# Editing a nanobody against a cold-shock domain protein

The starting design is a nanobody, modelled against a cold-shock domain (CSD) protein from Alphaproteobacteria.

Target sequence: MQENSTVQSTVEIRDGIECKVKWFNTAKGFGFVEPLDGTGDAFVHISVLQSKGLQGLPEGAPIICDLTAGARGQQVQRIHDLGPAPVLDQRDGDTELIEGIVKFFDTEKGFGFVTPDDESRDIFVHMKALEKSGLGILEATQRVRLNVTDGDKGPLAEGVELL

Starting nanobody: QVQLVESGGGLVQAGGSLRLSCAASGSSQTQMSSGWYRQAPGKQRELVAAIFEVTPVTYADSVKGRFTLSRDNAKNTVYLQMNSLKPEDTAVYYCNVSLFQYYWGQGTQVTVSS

The two are predicted to dock like this:
Amino acid sequence: MQENSTVQSTVEIRDGIECKVKWFNTAKGFGFVEPLDGTGDAFVHISVLQSKGLQGLPEGAPIICDLTAGARGQQVQRIHDLGPAPVLDQRDGDTELIEGIVKFFDTEKGFGFVTPDDESRDIFVHMKALEKSGLGILEATQRVRLNVTDGDKGPLAEGVELL
Amino acid sequence: QVQLVESGGGLVQAGGSLRLSCAASGSSQTQMSSGWYRQAPGKQRELVAAIFEVTPVTYADSVKGRFTLSRDNAKNTVYLQMNSLKPEDTAVYYCNVSLFQYYWGQGTQVTVSS
């Protein structure tokens, strides 16, 4: 029985591959994109984003990447293009688009609040909503548009757009 | 802070033309992607046209051949030339740009009368 094979580390670099952002977790510093050619998910580390000045990737966004294949699967080597922003889904009748001003956002605690323009109840924003929208932080006084639903403890943002 | 200033909207007769512009202020960073979306009453916001660093310009099928997207990197401005306008093009038009984050404009109304 011959098990002696020389396994060469084959780095197949595939340039300019069309992908779709699956998710990116800014707190953990990684995520995945899905190549449209059906070859399976590709890992993306935050360092690849930082070389382009990006802080996150919005779910569903088109993205053009260079991919490498390694022992642990595909990995994004480089981002060429980040496509147009995904539109916040409005087909769910339980959500409403609301504009307002960021009151504060605490990046260490992972939440903040937005004061709506009509001055109704402040809207709670969790870091997950930012990450889904491809955002890394919010700063007080920023204008935003939120996709808002009724949560157990009041209005809750499910997505965020910077205005 | 980064802000987008949209201009060029208004009322126009069918068959007419408008040119929208969107200038980004508060950053000298080159835009990675930029473009225009629109939202008609009672409808979802849809992509109209987007320009990228390396990928060819993308147009919605409903506007191909009538609209032209261009970008002036020196002025940090993206333009949408809209020709042969139809009443179906009536919508609020929103600029979107990606610097280090996505930014949206407040919207500019385009109304095409028959």

Numbering is sequential along each chain, not an antibody scheme. The nanobody's CDR1 and CDR2 loops lie along target Asp81 to Pro84, with Lys52 and Leu54 alongside. CDR3 reaches from target Pro58 to Leu135 and Leu162, while the framework meets target Val87 and Glu161. All structures here come from a model, and effects on binding are predicted from those interfaces rather than measured.

Edits are always to the nanobody. Each variant is built on and compared with the working design, the best one so far.

## Glutamate 53 to isoleucine, threonine 55 to valine, tyrosine 102 to aspartate

In CDR2, Glu53 forms a salt bridge with target Lys52, and Thr55 hydrogen-bonds to target Asp81. In CDR3, Tyr102 rests against target Pro58, Leu82, Pro84 and Ala85 and bonds to the Gly83 backbone.

Predicted binding is far weaker, with no reliable pose. The variant probably suffers from putting nonpolar side chains beside charges, and a charge on a nonpolar patch.

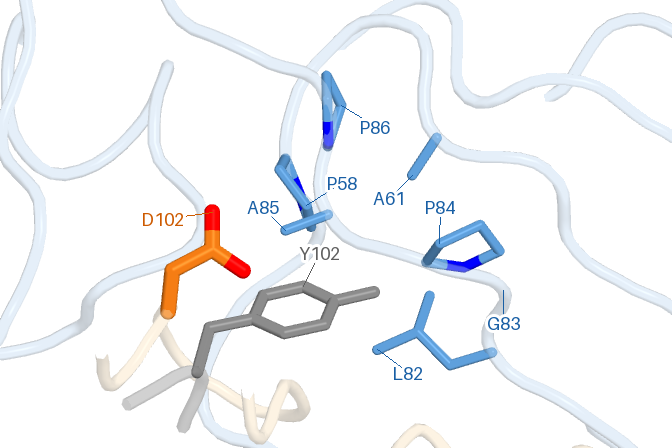
Tyrosine 102 to aspartate, overlaid on the earlier pose near target Pro58 and Pro84, with the old side chain gray, the new orange and target residues blue. In every panel, a dashed line is a polar contact in that particular model; a bond that most other predictions lack is treated as absent in the text.

## Phenylalanine 100 to tryptophan, tyrosine 102 to aspartate, tyrosine 103 to phenylalanine

Within CDR3, Phe100 grazes target Gly53 to Gln55, Tyr102 covers the proline patch at Pro58 and Pro84, and Tyr103 leans on target Leu162.

The predicted effect is strongly negative, and the model cannot place the binder confidently. Aspartate is again a suspect, since the other edits keep aromatic rings.

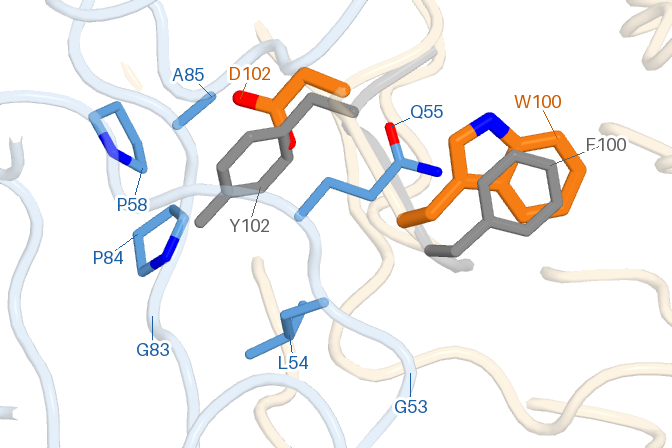
Tyrosine 102 to aspartate and phenylalanine 100 to tryptophan, overlaid on the earlier pose near target Gln55 and Pro84.

## Serine 33 to tryptophan, serine 98 to asparagine, leucine 99 to tyrosine

Ser33 in CDR1 hydrogen-bonds to the backbone of target Leu82. In CDR3, Ser98 and Leu99 only brush target Leu54, with Ser98 also near Leu82.

This combination is predicted to strengthen binding and becomes the working design. Trp33 lies against target Gly83 and Pro84, while Asn98 stays peripheral and Tyr99 finds no lasting partner. Framework Arg45 gains a salt bridge with target Asp89, although framework contacts to Pro84, Ala85 and Gln90 are lost. Glycine and proline offer a good surface for a flat ring, so tryptophan plausibly helps, but no variant isolates it.

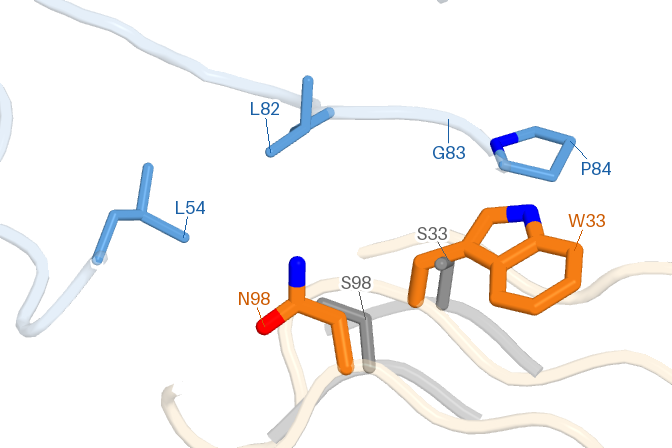
Serine 33 to tryptophan and serine 98 to asparagine, with target Leu54, Gly83 and Pro84.

## Methionine 32 to leucine, phenylalanine 52 to tyrosine, tyrosine 102 to glutamate

Met32 in CDR1 touches target Leu54, Asp81 and Leu82. Phe52 in CDR2 sits against target Asp81, and Tyr102 remains on the prolines.

Predicted binding is much weaker, and no dependable pose emerges. Glutamate, the least conservative edit, may be poorly suited to that nonpolar surface.

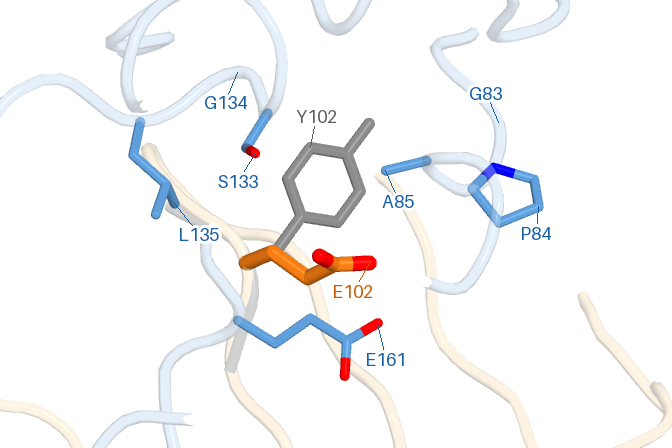
Tyrosine 102 to glutamate, overlaid on the earlier pose near target Pro84 and Leu135.

## Threonine 55 to glycine, tyrosine 102 to glutamine

Thr55 holds target Asp81 through both backbone and side chain, while Tyr102 lies over target Pro58, Leu82 and Pro84.

The pair is predicted to weaken binding greatly, leaving the placement uncertain. Glycine has no hydroxyl to offer Asp81, and glutamine, though uncharged, has no ring. Either loss could matter.

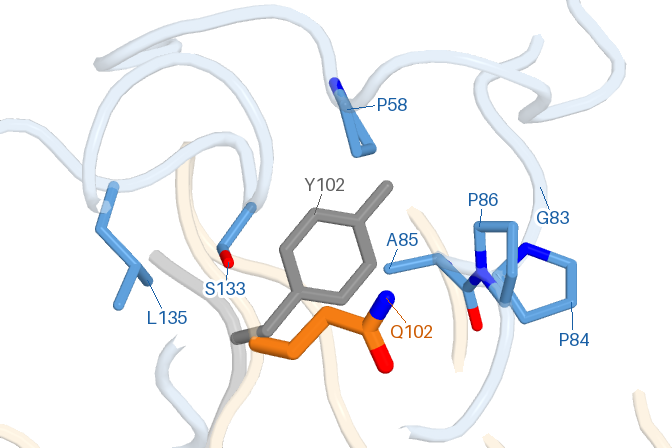
Tyrosine 102 to glutamine, overlaid on the earlier pose near target Pro58 and Pro84.

## Methionine 32 to leucine, phenylalanine 52 to proline

Met32 spans target Leu54, Asp81 and Leu82, and the Phe52 ring meets Asp81.

The predicted effect is positive, and this variant takes over as the working design. Leu32 keeps only target Leu54, while Pro52 still contacts Asp81. Elsewhere, binder Glu53 regains its salt bridge to target Lys52, Gln1 bonds to target Thr141, and Tyr102 exchanges packing on target Leu82 for a hydrogen bond to its backbone. Gln101 loses its packing against target Gln55.

The edited residues add no contacts, so the benefit may be indirect, perhaps from proline stiffening CDR2. Leu32 is evidently tolerated, which shifts suspicion for the earlier variant containing it onto Tyr52 or Glu102.

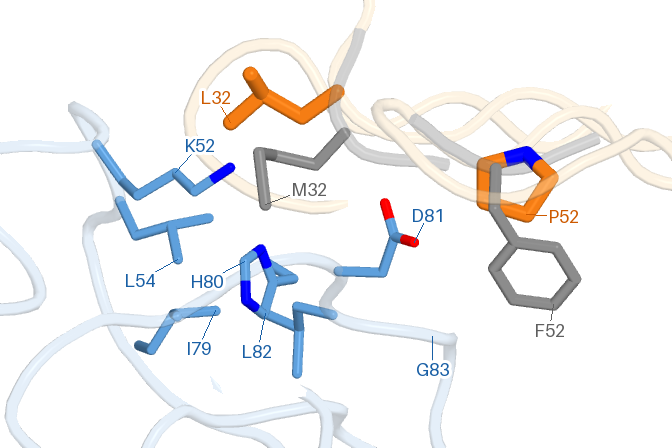
Methionine 32 to leucine and phenylalanine 52 to proline, with target Lys52, Leu54 and Asp81.

## Tryptophan 33 to leucine, tyrosine 102 to serine

Both rings rest on target Gly83 and Pro84, and Tyr102 also bonds to the target backbone at Leu82 and Gly83.

Without them, predicted binding is far weaker and the pose unreliable. The smaller side chains probably leave much of this surface uncovered.

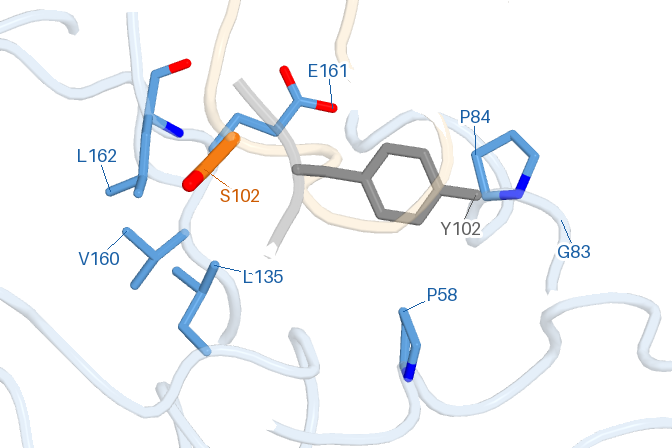
Tyrosine 102 to serine, overlaid on the earlier pose near target Pro58 and Pro84.

## Glutamate 53 to glutamine, tyrosine 102 to threonine, tyrosine 103 to tryptophan

Binder Glu53 pairs with target Lys52, though it also sits near the like charge of Asp81. Tyr102 covers the prolines, and Tyr103 touches target Leu162.

These edits are predicted to weaken binding sharply, with no convincing pose. Any relief of repulsion from Asp81 seems outweighed, perhaps by the lost salt bridge or threonine's short reach.

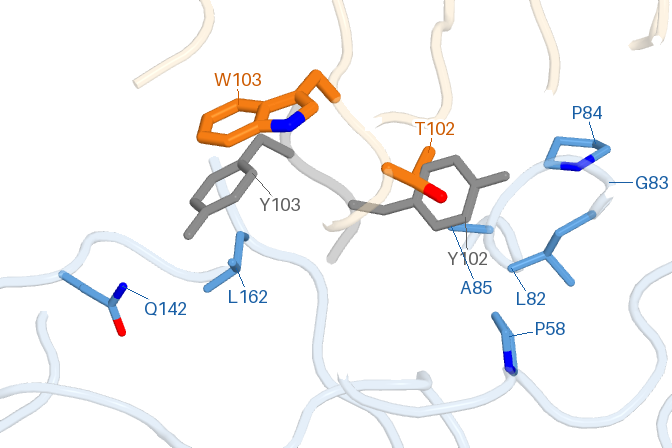
Tyrosine 102 to threonine and tyrosine 103 to tryptophan, with target Pro58, Pro84 and Leu162.

## Tryptophan 33 to leucine, asparagine 96 to phenylalanine

Trp33 lies on target Gly83 and Pro84, while Asn96, at the base of CDR3, only skims Pro84.

The predicted effect is very negative, and the model settles on no pose even with Tyr102 intact. Leucine may fit worse than the flat indole, or phenylalanine may crowd the site.

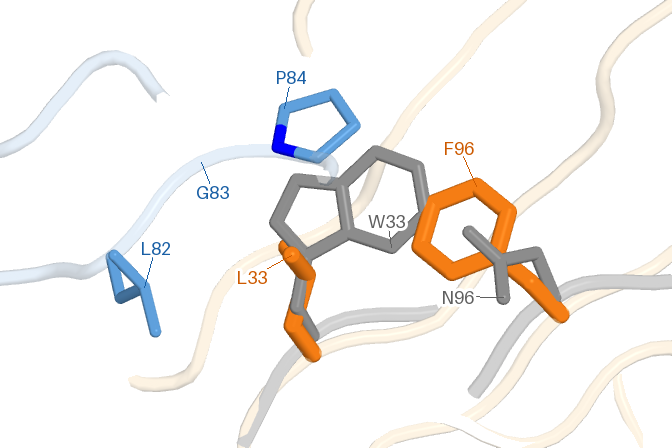
Tryptophan 33 to leucine and asparagine 96 to phenylalanine, with target Leu82, Gly83 and Pro84.

## Leucine 32 to glutamate, tryptophan 33 to methionine, threonine 55 to asparagine

Binder Leu32 meets target Leu54, Trp33 covers target Gly83 and Pro84, and Thr55 bonds to target Asp81.

Predicted binding is again much weaker, without a trustworthy pose. A charge beside target Leu54, the missing ring or altered bonding to Asp81 could each contribute.

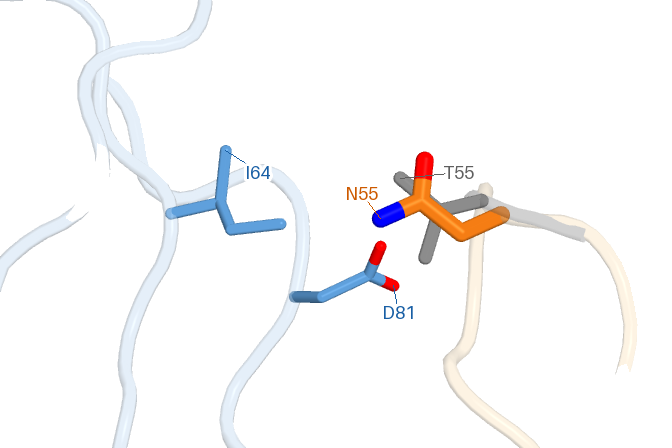
Threonine 55 to asparagine, overlaid on the earlier pose near target Ile64 and Asp81.

## Glutamine 101 to arginine, tyrosine 102 to histidine

Gln101 in CDR3 nestles among target Leu135, Ile137 and Leu162, hydrogen-bonding to the backbone of Gly136 and Ile137. Tyr102 occupies the proline patch.

The variant is predicted to weaken binding severely and yields no confident placement. Arginine may be too long and charged for this nonpolar niche, and histidine's ring is smaller and more polar than tyrosine's.

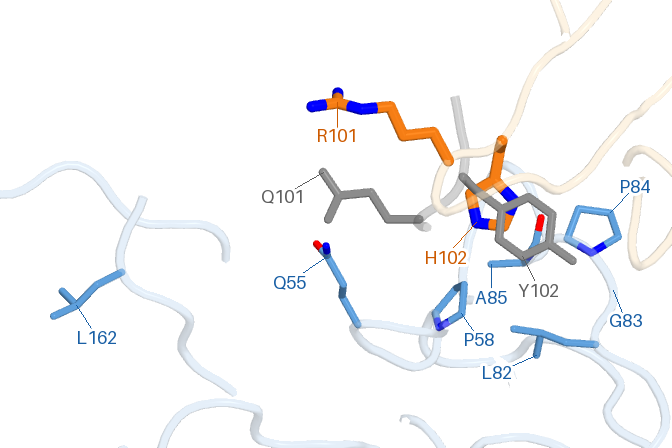
Tyrosine 102 to histidine and glutamine 101 to arginine, with target Gln55, Pro84 and Leu162.

## Glutamine 101 to glutamate, tyrosine 102 to phenylalanine, tyrosine 103 to phenylalanine

Gln101 bonds to the target's Gly136 and Ile137 backbone, Tyr102 to that of Leu82 and Gly83, and Tyr103 rests on target Leu162.

Although shapes hardly change, the predicted effect is strongly negative and the pose is unresolved. Glutamate cannot donate hydrogen bonds as glutamine's amide does, which may explain this, though both tyrosine hydroxyls also disappear.

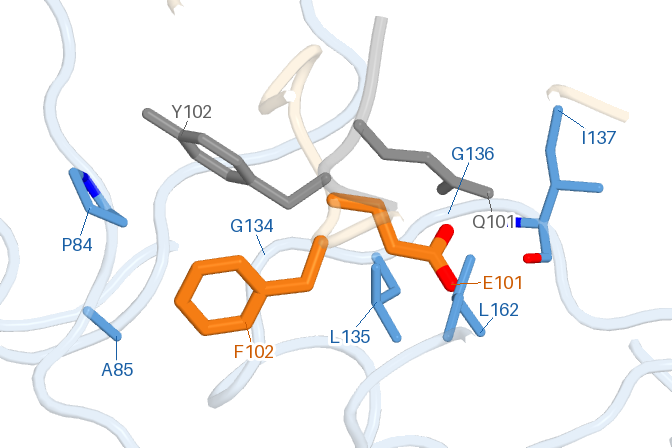
Tyrosine 102 to phenylalanine and glutamine 101 to glutamate, overlaid on the earlier pose near target Pro84, Gly136 and Ile137.

## Phenylalanine 100 to threonine, glutamine 101 to glutamate, tyrosine 102 to glutamine

Phe100 now contacts target Gln55 and Ile137, with a backbone-to-backbone bond to Gln55. Gln101 fills its niche beside target Leu135, and Tyr102 covers the prolines.

Predicted binding is far weaker, but this time there is a pose to inspect. Thr100 touches only target Gly53. Glu101 retains target Leu135 and Leu162 but loses the backbone bonds. Gln102 keeps target Pro84 and bonds to the Gly83 and Ala85 backbone, yet loses Pro58. Those polar contacts apparently cannot make up for the loop's combined losses.

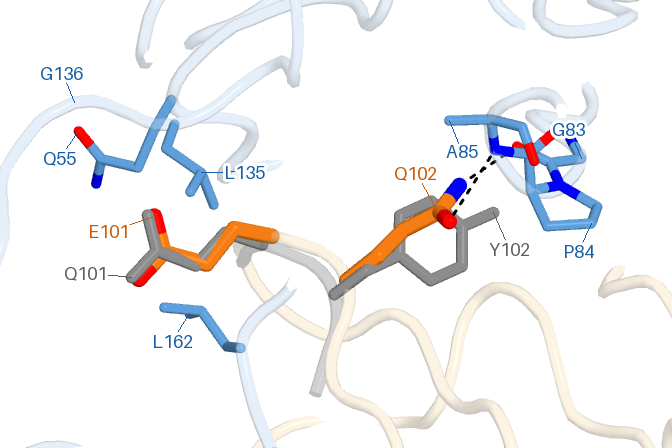
Tyrosine 102 to glutamine and glutamine 101 to glutamate, with target Gly83, Ala85 and Leu135.

## Phenylalanine 100 to tyrosine, tyrosine 102 to phenylalanine, tyrosine 103 to glutamine

These residues rest, respectively, on target Gln55 and Ile137, the proline patch, and target Leu162.

Predicted binding is essentially unchanged, so the working design stays. Tyr100 keeps target Gln55, and Gln103 still touches target Leu162. Phe102 lies against target Pro58, Leu82 and Ala85 without hydrogen bonds. This suggests that the ring at 102 matters more than its hydroxyl, and points to Glu101 as the likelier problem in the earlier Phe102 variant.

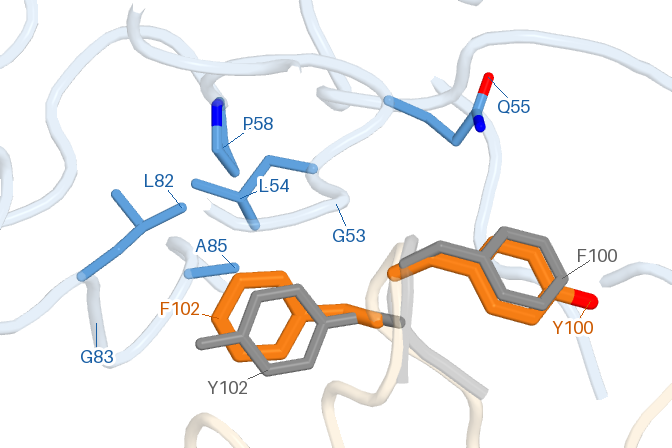
Tyrosine 102 to phenylalanine and phenylalanine 100 to tyrosine, with target Gln55, Pro58 and Leu82.

## Proline 52 to tyrosine, tyrosine 102 to isoleucine

Binder Pro52 sits against target Asp81, and Tyr102 against target Pro58, Gly83 and Pro84.

The edits are predicted to weaken binding greatly, and no reliable pose forms. Nonpolar character alone may not suffice at 102, although tyrosine could also disturb CDR2.

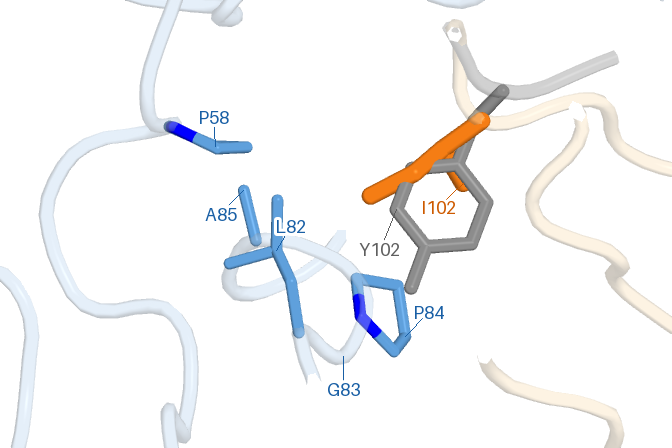
Tyrosine 102 to isoleucine, with target Pro58, Leu82 and Pro84.

## What this target wants from a binder

The best design carries Leu32, Trp33, Pro52, Asn98 and Tyr99. Its predicted binding is far stronger than the starting design's, and its modelled interface is confident.

Final nanobody: QVQLVESGGGLVQAGGSLRLSCAASGSSQTQLWSGWYRQAPGKQRELVAAIPEVTPVTYADSVKGRFTLSRDNAKNTVYLQMNSLKPEDTAVYYCNVNYFQYYWGQGTQVTVSS

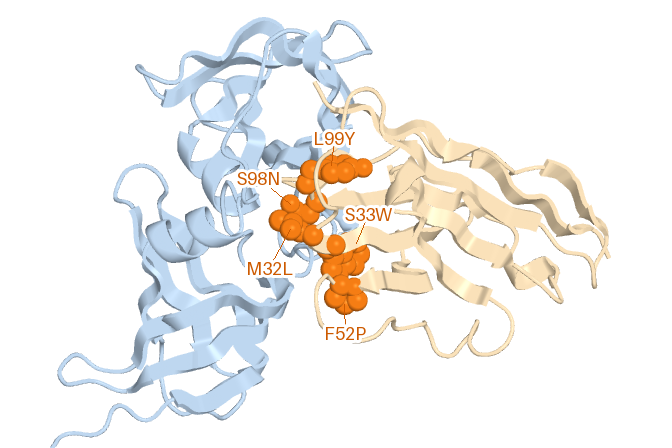
The final complex, with the target pale blue, the binder pale orange and side chains differing from the start as orange spheres.

The predictions favor flat rings over the target's Pro58, Gly83 and Pro84: tryptophan at binder position 33, and tyrosine or phenylalanine at 102. They favor neutral glutamine at 101, bonding to the target's Gly136 and Ile137 backbone, and an aromatic residue at 100 beside target Gln55. Position 103 appears more forgiving.

Around target Asp81, the favored CDR2 has Pro52, Glu53 to pair with target Lys52, and Thr55 to donate a hydrogen bond. Binder Leu32 supplies a nonpolar partner for target Leu54. The unedited framework contributes too, with Arg45 pairing with target Asp89 and Glu161, and Trp104 bonding to the Leu162 backbone.

The predictions argue against a charge at 101, small, charged or nonaromatic side chains at 102, and exchanging Trp33 for leucine or methionine. Because every variant combines edits, these preferences remain inferences from the overall pattern.